# Varying a nanobody against an Xre/MbcA/ParS-like antitoxin

Our starting design was a 120-residue nanobody, modelled with its three CDR loops and part of its framework against a Marinobacteraceae protein containing an antitoxin Xre/MbcA/ParS-like toxin-binding domain. The structures and binding outcomes here were all computed, and none was measured.

The target, possibly one domain of the full protein: MPDQTEPNNTGVPESGDVNFPGQQSLSELKSVVWSEALDLFEGNEKEAREWMSRNRPFLGNMAPEDMLDSHENIHRLRCFIQQIQRGVLP

The starting design: DVQLVESGGGLVQPGGSLRLSCAASGFTIDDTEMGWFRQAPGKEREFIGSINSIGGSTFYAVSEKGRFTISRDNSKNTLYLQMNSLRPEDTAVYYCAAQYNNRRSWLLYWGQGTLVTVSS

Here is the predicted structure of the unmutated complex.
Amino acid sequence: MPDQTEPNNTGVPESGDVNFPGQQSLSELKSVVWSEALDLFEGNEKEAREWMSRNRPFLGNMAPEDMLDSHENIHRLRCFIQQIQRGVLP
Amino acid sequence: DVQLVESGGGLVQPGGSLRLSCAASGFTIDDTEMGWFRQAPGKEREFIGSINSIGGSTFYAVSEKGRFTISRDNSKNTLYLQMNSLRPEDTAVYYCAAQYNNRRSWLLYWGQGTLVTVSS
């Protein structure tokens, strides 16, 4: 059974977008995350920015904007956004 | 109505184990992200971990490394938290939570909490 308790923190910490072959850079992933957050609010940039700045209980009380520092945090955030889009009350 | 009811709390010795349950009604847990939180007296509510609806993947706060396990039983609509190697600092009220969001609605539901006391 897959256990998603800890992906490797292999972050390459240079702001110059150092990547391995076939891996999206942090800069590319930041753009993708912002696009996904914008989509969550149907193109409303103000609401998306406000959402990105607020601490979230399910993100360990971190704000989404503070999770753009590594591939691992971005993966977690993108999963979080996907769960929000799927969460529907009856 | 959405309702979350935790149970299984109580007094346990250091080093012991305890399993908490969270019975959900008014929704199907396999369609939602569920999580466990705790709040010690005088402290902020602390995220323990969550289980998502996509493949049942779990995420845990780093501080809980390997002592706690989240699981669910969809046939009983119940979320569980297995806690092992308990320490006095794990004493807290433990809360179950469900997160329901779409583009128009931002809903976070909490249970009432169950007290866990770890003491000699």
């Amino acid at each position: 059974m897959p256990d998603q308790t800890e992906p490797n923190n292999t972050g390459v910490p240079e702001s110059g977008d150092v990547n391995f072959p076939g891996q999206q850079s942090l800069s590319e992933l930041k753009s993708v995350v912002w696009s996904e957050a914008l989509d969550l609010f149907e193109g409303n940039e103000k609401e998306a920015r406000e959402w990105m700045s607020r601490n979230r209980p399910f993100l360990g009380n971190m704000a989404p904007e503070d999770m753009l520092d590594s591939h691992e945090n971005i993966h977690r955030l993108r999963c979080f956004i996907q769960q929000i889009q799927r969460g529907v009350l009856p | 109505d959405v309702q979350l009811v935790e149970s299984g709390g109580g007094l346990v010795q250091p080093g012991g184990s305890l399993r908490l349950s969270c019975a959900a009604s008014g929704f199907t847990i396999d369609d939602t992200e569920m999580g466990w939180f705790r709040q010690a007296p005088g402290k902020e509510r602390e995220f323990i971990g969550s289980i998502n609806s996509i493949g049942g993947s779990t995420f845990y706060a780093v501080s809980e490394k390997g002592r706690f396990t989240i699981s669910r039983d969809n046939s009983k609509n119940t979320l569980y938290l297995q806690m092992n190697s308990l320490r006095p600092e794990d004493t807290a009220v433990y809360y179950c939570a469900a997160q329901y969001n779409n583009r128009r609605s931002w809903l976070l539901y909490w249970g009432q909490g169950t007290l866990v006391t770890v003491s000699s």

Binder residues E33, F37, F47, S50, A97, Q99 and L108 gathered around F58, in a target loop. CDR2 lay along the target helix bearing C79, Q82, Q83 and R86, while CDR3 reached target L40, E42, I84 and the tail from V88 to P90. This design was our first running best.

## G35→Y / S53→Y

Tyrosines at CDR1 position 35 and CDR2 position 53 gave a predicted loss. G35 had grazed target F58, and S53 had hydrogen-bonded to target Q83 through both backbone and side chain. The candidate could not be placed reliably. Two large rings may have crowded the interface, though their effects could not be separated.

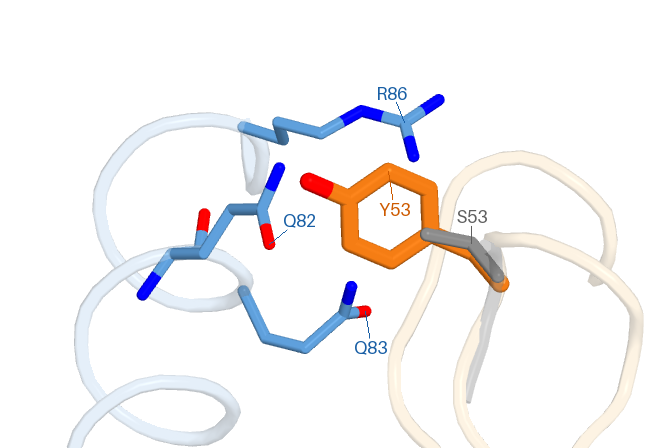
S53→Y is overlaid on the earlier pose near target Q82, Q83 and R86, with the old side chain gray, the new one orange and target residues blue. Dashes in these pictures mark polar contacts in a single prediction; the text follows the consensus of the predictions, so the two can differ.

## W106→F

Trimming W106 in CDR3 to phenylalanine left predicted binding about the same. Tryptophan had rested against target I84, whereas the smaller ring only brushed target R56. The I84 contact apparently contributed little from this position, and the substitution was not kept.

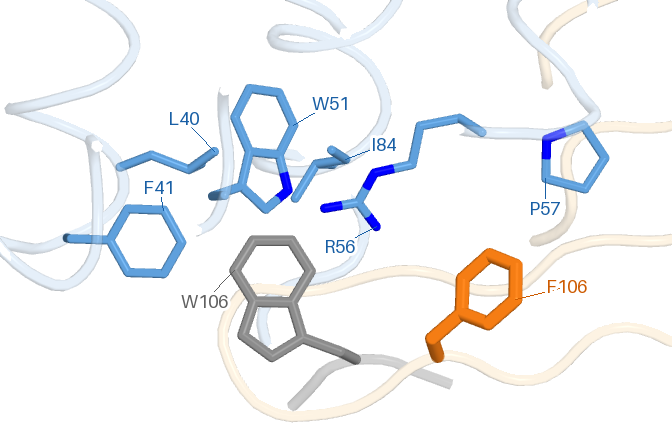
W106→F is shown among target L40, F41, W51, R56, P57 and I84.

## Y100→K / N101→T

The CDR3 pair Y100→K / N101→T made no appreciable difference to predicted binding. Tyrosine had covered target V88, L89 and P90, while lysine reached only L89. Threonine kept asparagine's contact with target I84, and binder S53 lost a hydrogen bond to target Q83. Broad coverage of the tail seemed dispensable, but the start remained the running best.

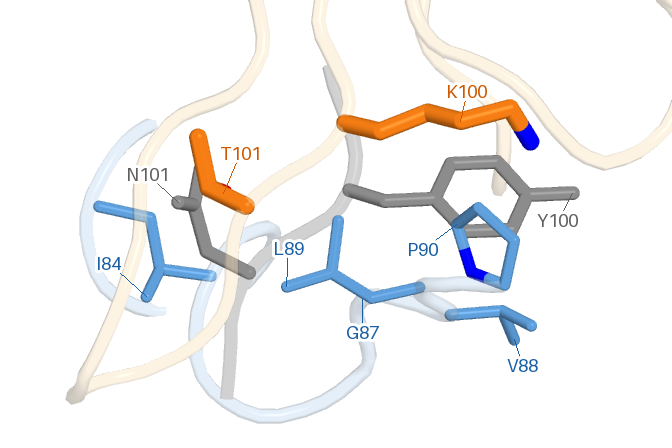
Y100→K / N101→T appears beside target I84, G87, V88, L89 and P90.

## E33→Y

On its own, E33→Y in CDR1 was predicted to weaken binding. Glutamate had fitted against target F58 and Q83, and with tyrosine no dependable pose emerged. A rigid aromatic ring may have been too bulky for the space between them.

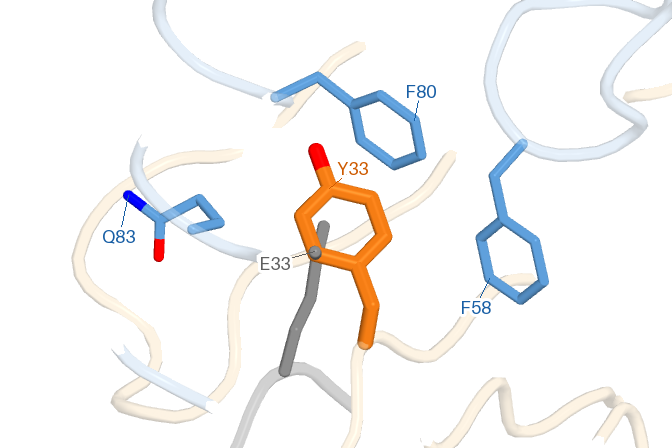
E33→Y is shown with target F58, F80 and Q83.

## I54→L / T58→D

With I54→L / T58→D in CDR2, predicted binding held level. Leucine met the same target residues as isoleucine, Q82, Q83 and R86, as suited a similar hydrophobic side chain. Binder position 58 made no lasting contact in either form. A salt bridge appeared between binder R104 and target E47, yet the running best stood.

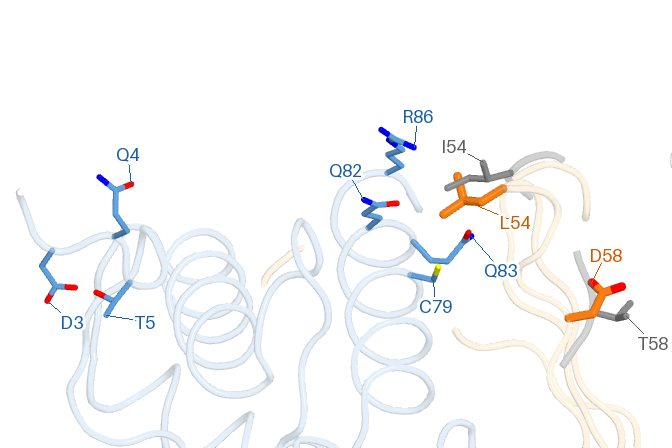
I54→L / T58→D is drawn with target residues including C79, Q82, Q83 and R86.

## R104→Y

Replacing R104 in CDR3 with tyrosine brought neither a predicted gain nor a loss. Arginine had skimmed target E42. Tyrosine instead leaned on target F41, while binder L107 let go of target L89. These changes may have cancelled out, and the candidate was set aside.

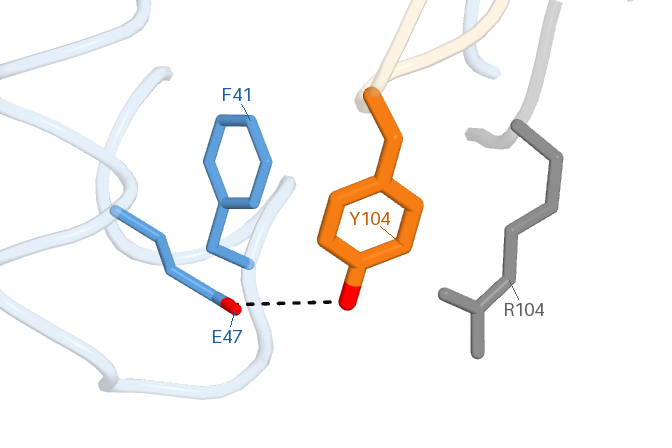
R104→Y is shown near target F41 and E47, with the old binder overlaid on the new pose.

## S53→N / A97→Y

The candidate carrying S53→N in CDR2 and A97→Y in CDR3 was predicted to bind more weakly. Serine had hydrogen-bonded to target Q83, and alanine had sat against target F58. The new arrangement was too uncertain to read. Disturbed hydrogen bonds or crowding at F58 could each have been responsible.

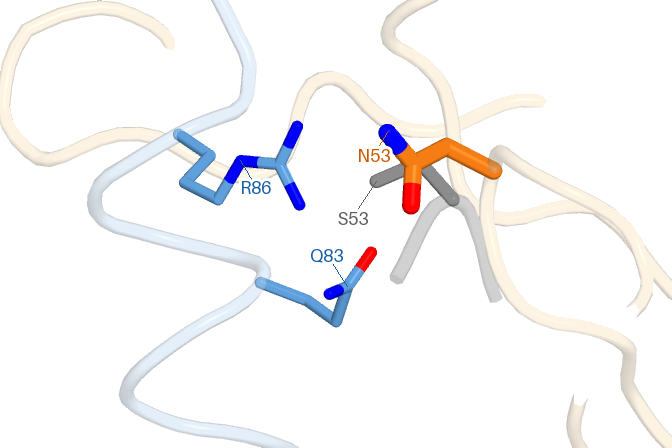
S53→N is superimposed on the earlier pose beside target Q83 and R86.

## T58→V / L108→G

Predicted binding was weaker with T58→V in CDR2 and L108→G in CDR3. Binder T58 had no regular partner, but L108 had covered target P57 and F58. Removing that hydrophobic side chain seemed the likelier cause, although the pair was never split and gave no trustworthy pose.

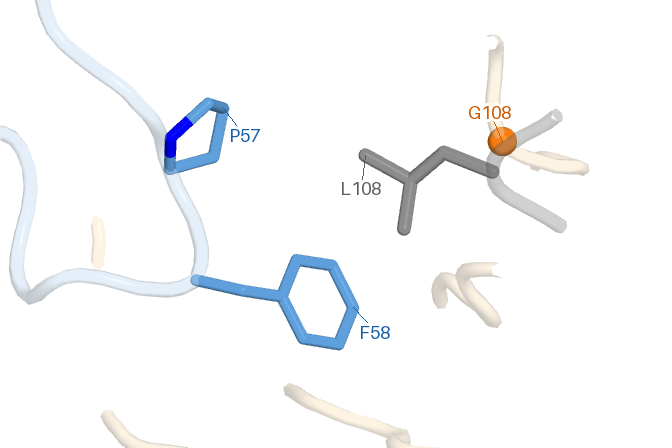
L108→G is shown next to target P57 and F58.

## W106→D

Aspartate in place of W106 in CDR3 was predicted to strengthen binding, and this candidate became the running best. Tryptophan's contact with target I84 gave way to a light touch on target R54 and R56. Binder R104 gained a salt bridge to target E47, while binder R103 and L107 stopped packing against target E42 and L89, respectively. Since phenylalanine had changed little here, the benefit plausibly came from putting a negative charge near two arginines.

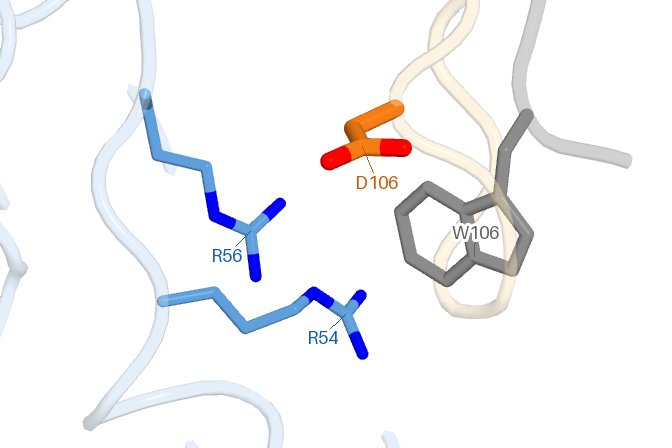
W106→D appears with target R54 and R56, with the old binder overlaid on the new pose.

## A97→M / A98→W

Adding A97→M / A98→W at the base of CDR3 produced a large predicted loss. A97 had nestled against target F58, with A98 just in reach of it. No convincing pose survived, which suggested too little room for one or both larger side chains.

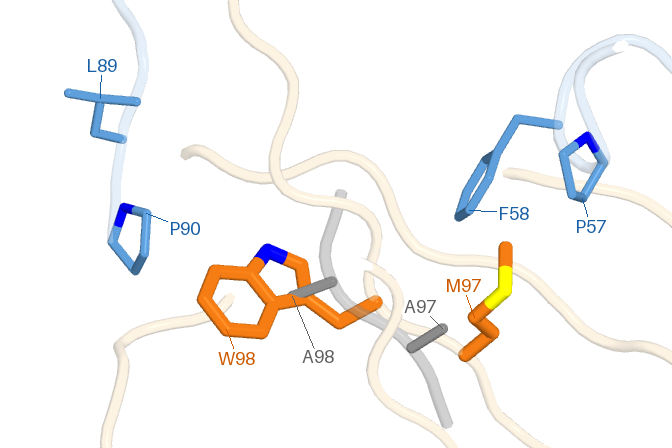
A97→M / A98→W is shown with target P57, F58, L89 and P90.

## F27→N

The single substitution F27→N in CDR1 was predicted to diminish binding. Phenylalanine had touched target L89, whereas asparagine found no steady partner. CDR2 also loosened: S53 lost its backbone hydrogen bond to target Q83, and I54 left target Q82 and R86. A hydrophobic residue at 27 may therefore have helped hold the binder's loops in position.

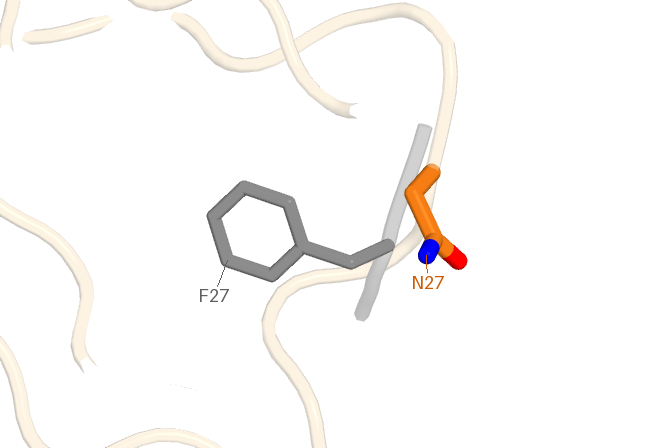
F27→N is shown with the old binder overlaid on the new pose and no target residue near enough to draw.

## E33→L

Leucine at CDR1 position 33 left predicted binding essentially unchanged and was not carried forward. It retained glutamate's contacts with target F58 and Q83 and added target F80. Set beside the tyrosine result, this suggested that size and shape mattered more here than charge.

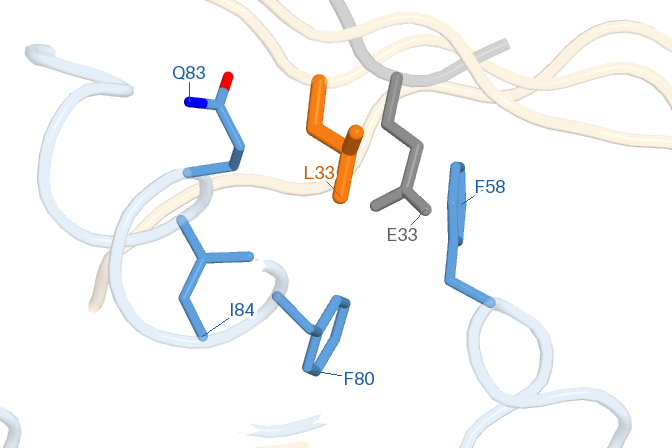
E33→L is drawn among target F58, F80, Q83 and I84.

## T32→F / S50→M

Combining T32→F in CDR1 with S50→M in CDR2 led to a predicted loss. Position 32 gave up target L89, while methionine, like serine, met target F58. The binder shifted, bringing its W110 onto target P57 but separating its E33 from F58 and breaking both S53 hydrogen bonds to target Q83. Extra bulk at either site may have pushed it out of register.

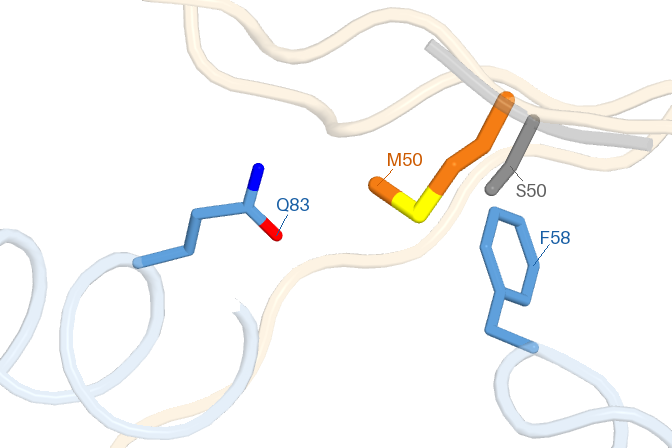
S50→M is shown beside target F58 and Q83.

## S50→E / S53→Y

The CDR2 pair S50→E / S53→Y was predicted to weaken binding severely. S50 had bordered target F58, and S53 had hydrogen-bonded to target Q83 and R86. The candidate had no reliable placement. A charge buried beside an aromatic ring could have been costly, as could a tyrosine where serine had approached the helix so closely.

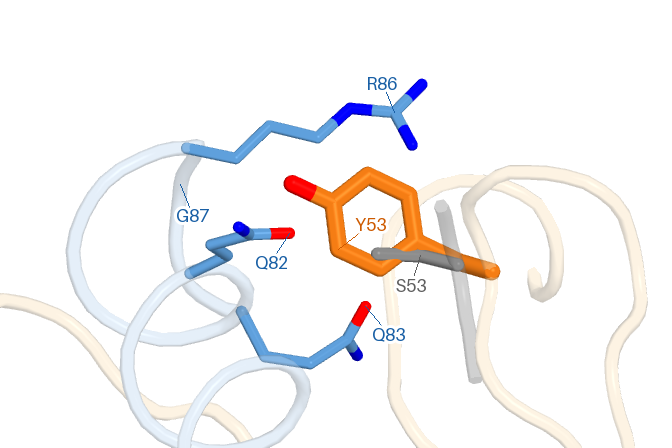
S53→Y is overlaid on the earlier pose near target Q82, Q83, R86 and G87.

## F27→M / N101→D

With F27→M in CDR1 and N101→D in CDR3, the nanobody was predicted to bind more tightly, and both joined D106 in the running best. The old residues had touched target L89 and I84, respectively, yet neither new one held a steady contact. Instead, binder V2 and Y109 reached target P90, and binder Y100 reached target V88. Binder R103 lost a salt bridge to target E42, and binder L108 left target P57.

Closer engagement of the tail may have helped, but these mixed changes did not clearly explain the result or credit either substitution.

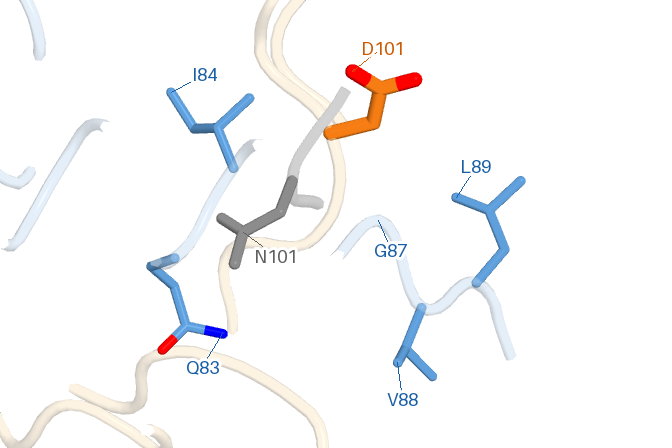
N101→D appears with target Q83, I84, G87, V88 and L89.

## Y100→P / R103→P

Two prolines in CDR3, Y100→P / R103→P, were predicted to boost binding and entered the running best. Position 100 surrendered target V88, L89 and P90 for a glancing contact with I84. R103 had met target F41 and I84 and made a backbone hydrogen bond to target R54, whereas P103 settled against the hydrophobic group of L40, F41, I84 and V88.

Binder D101 now touched target G87, R104 formed a salt bridge with target E42, and L108 regained target P57, although V2 and Y109 left target P90. The prolines may together have stiffened the loop in a shape that suited this patch.

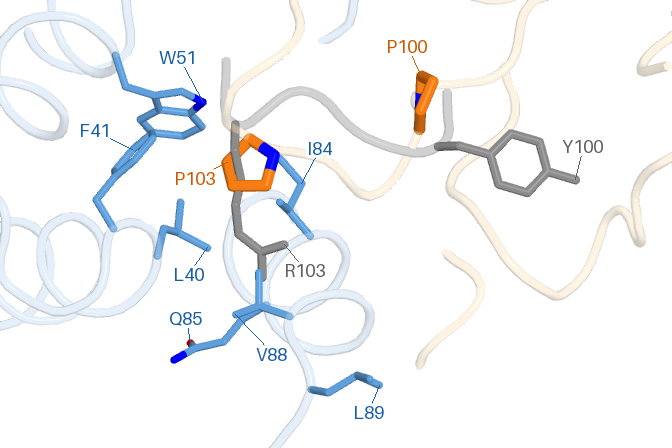
Y100→P / R103→P is shown among target residues including L40, F41, I84, V88 and L89.

## A98→M / P103→F

Predicted binding was far weaker after A98→M / P103→F in CDR3, so the running best stayed. A98 had lain at the edge of target F58, and P103 against target L40, F41, I84 and V88. No credible pose was found. Phenylalanine may have overfilled that patch or altered the loop, or methionine may have crowded its base.

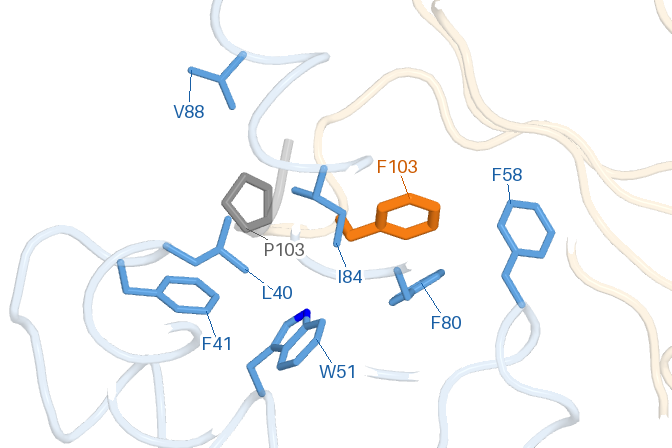
P103→F is drawn with target L40, F41, W51, F58, F80, I84 and V88.

## The resulting design and what the target wants

The best design in the series was: DVQLVESGGGLVQPGGSLRLSCAASGMTIDDTEMGWFRQAPGKEREFIGSINSIGGSTFYAVSEKGRFTISRDNSKNTLYLQMNSLRPEDTAVYYCAAQPDNPRSDLLYWGQGTLVTVSS

It carried F27→M / Y100→P / N101→D / R103→P / W106→D and was predicted to bind far more tightly than the start, with moderate confidence in the modelled interface. In that model, binder D106 formed salt bridges with target R54 and R56, and binder R104 with target E42 and E47.

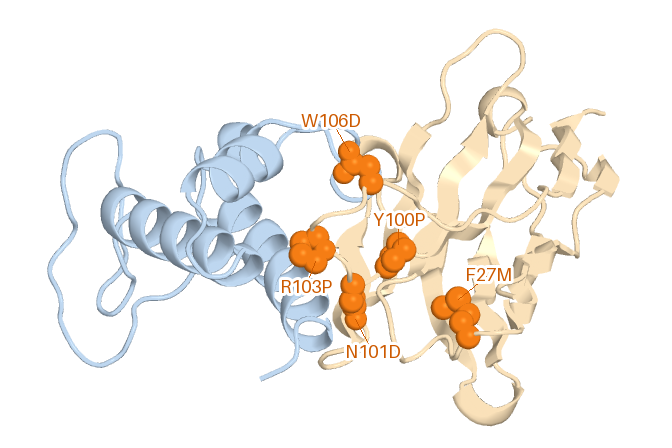
The whole final complex shows the target in pale blue, the binder in pale orange and the side chains that differ from the start as orange spheres.

The predictions favored a close enclosure of target F58 and its loop, built from hydrophobic binder F37, F47 and L108, together with Q99, small residues at 50 and 97, and glutamate or leucine at 33. Along the target helix, the best model used hydrogen bonds from binder D31, N52 and S53, with F59 and a branched hydrophobic residue at 54 providing packing.

In CDR3, they favored complementary charge and compact shape. An acid at 106 facing the target's arginines had the clearest support, because it was tested alone. Prolines at 100 and 103 were favored as a pair, with P103 on the target's hydrophobic patch, and D101 was favored together with M27 in CDR1. Arginine at 104 matched the target's glutamates, though tyrosine had been tolerated earlier.

The predictions argued against tyrosine at binder position 33 and asparagine at 27. They also disfavored every candidate that enlarged 35, 50, 53, 97 or 98, or stripped the side chain from 108, although those substitutions all came in pairs. Overall, they favored keeping the small residues near target F58 and Q83 small, and matching CDR3 to the charged and hydrophobic surfaces beside them.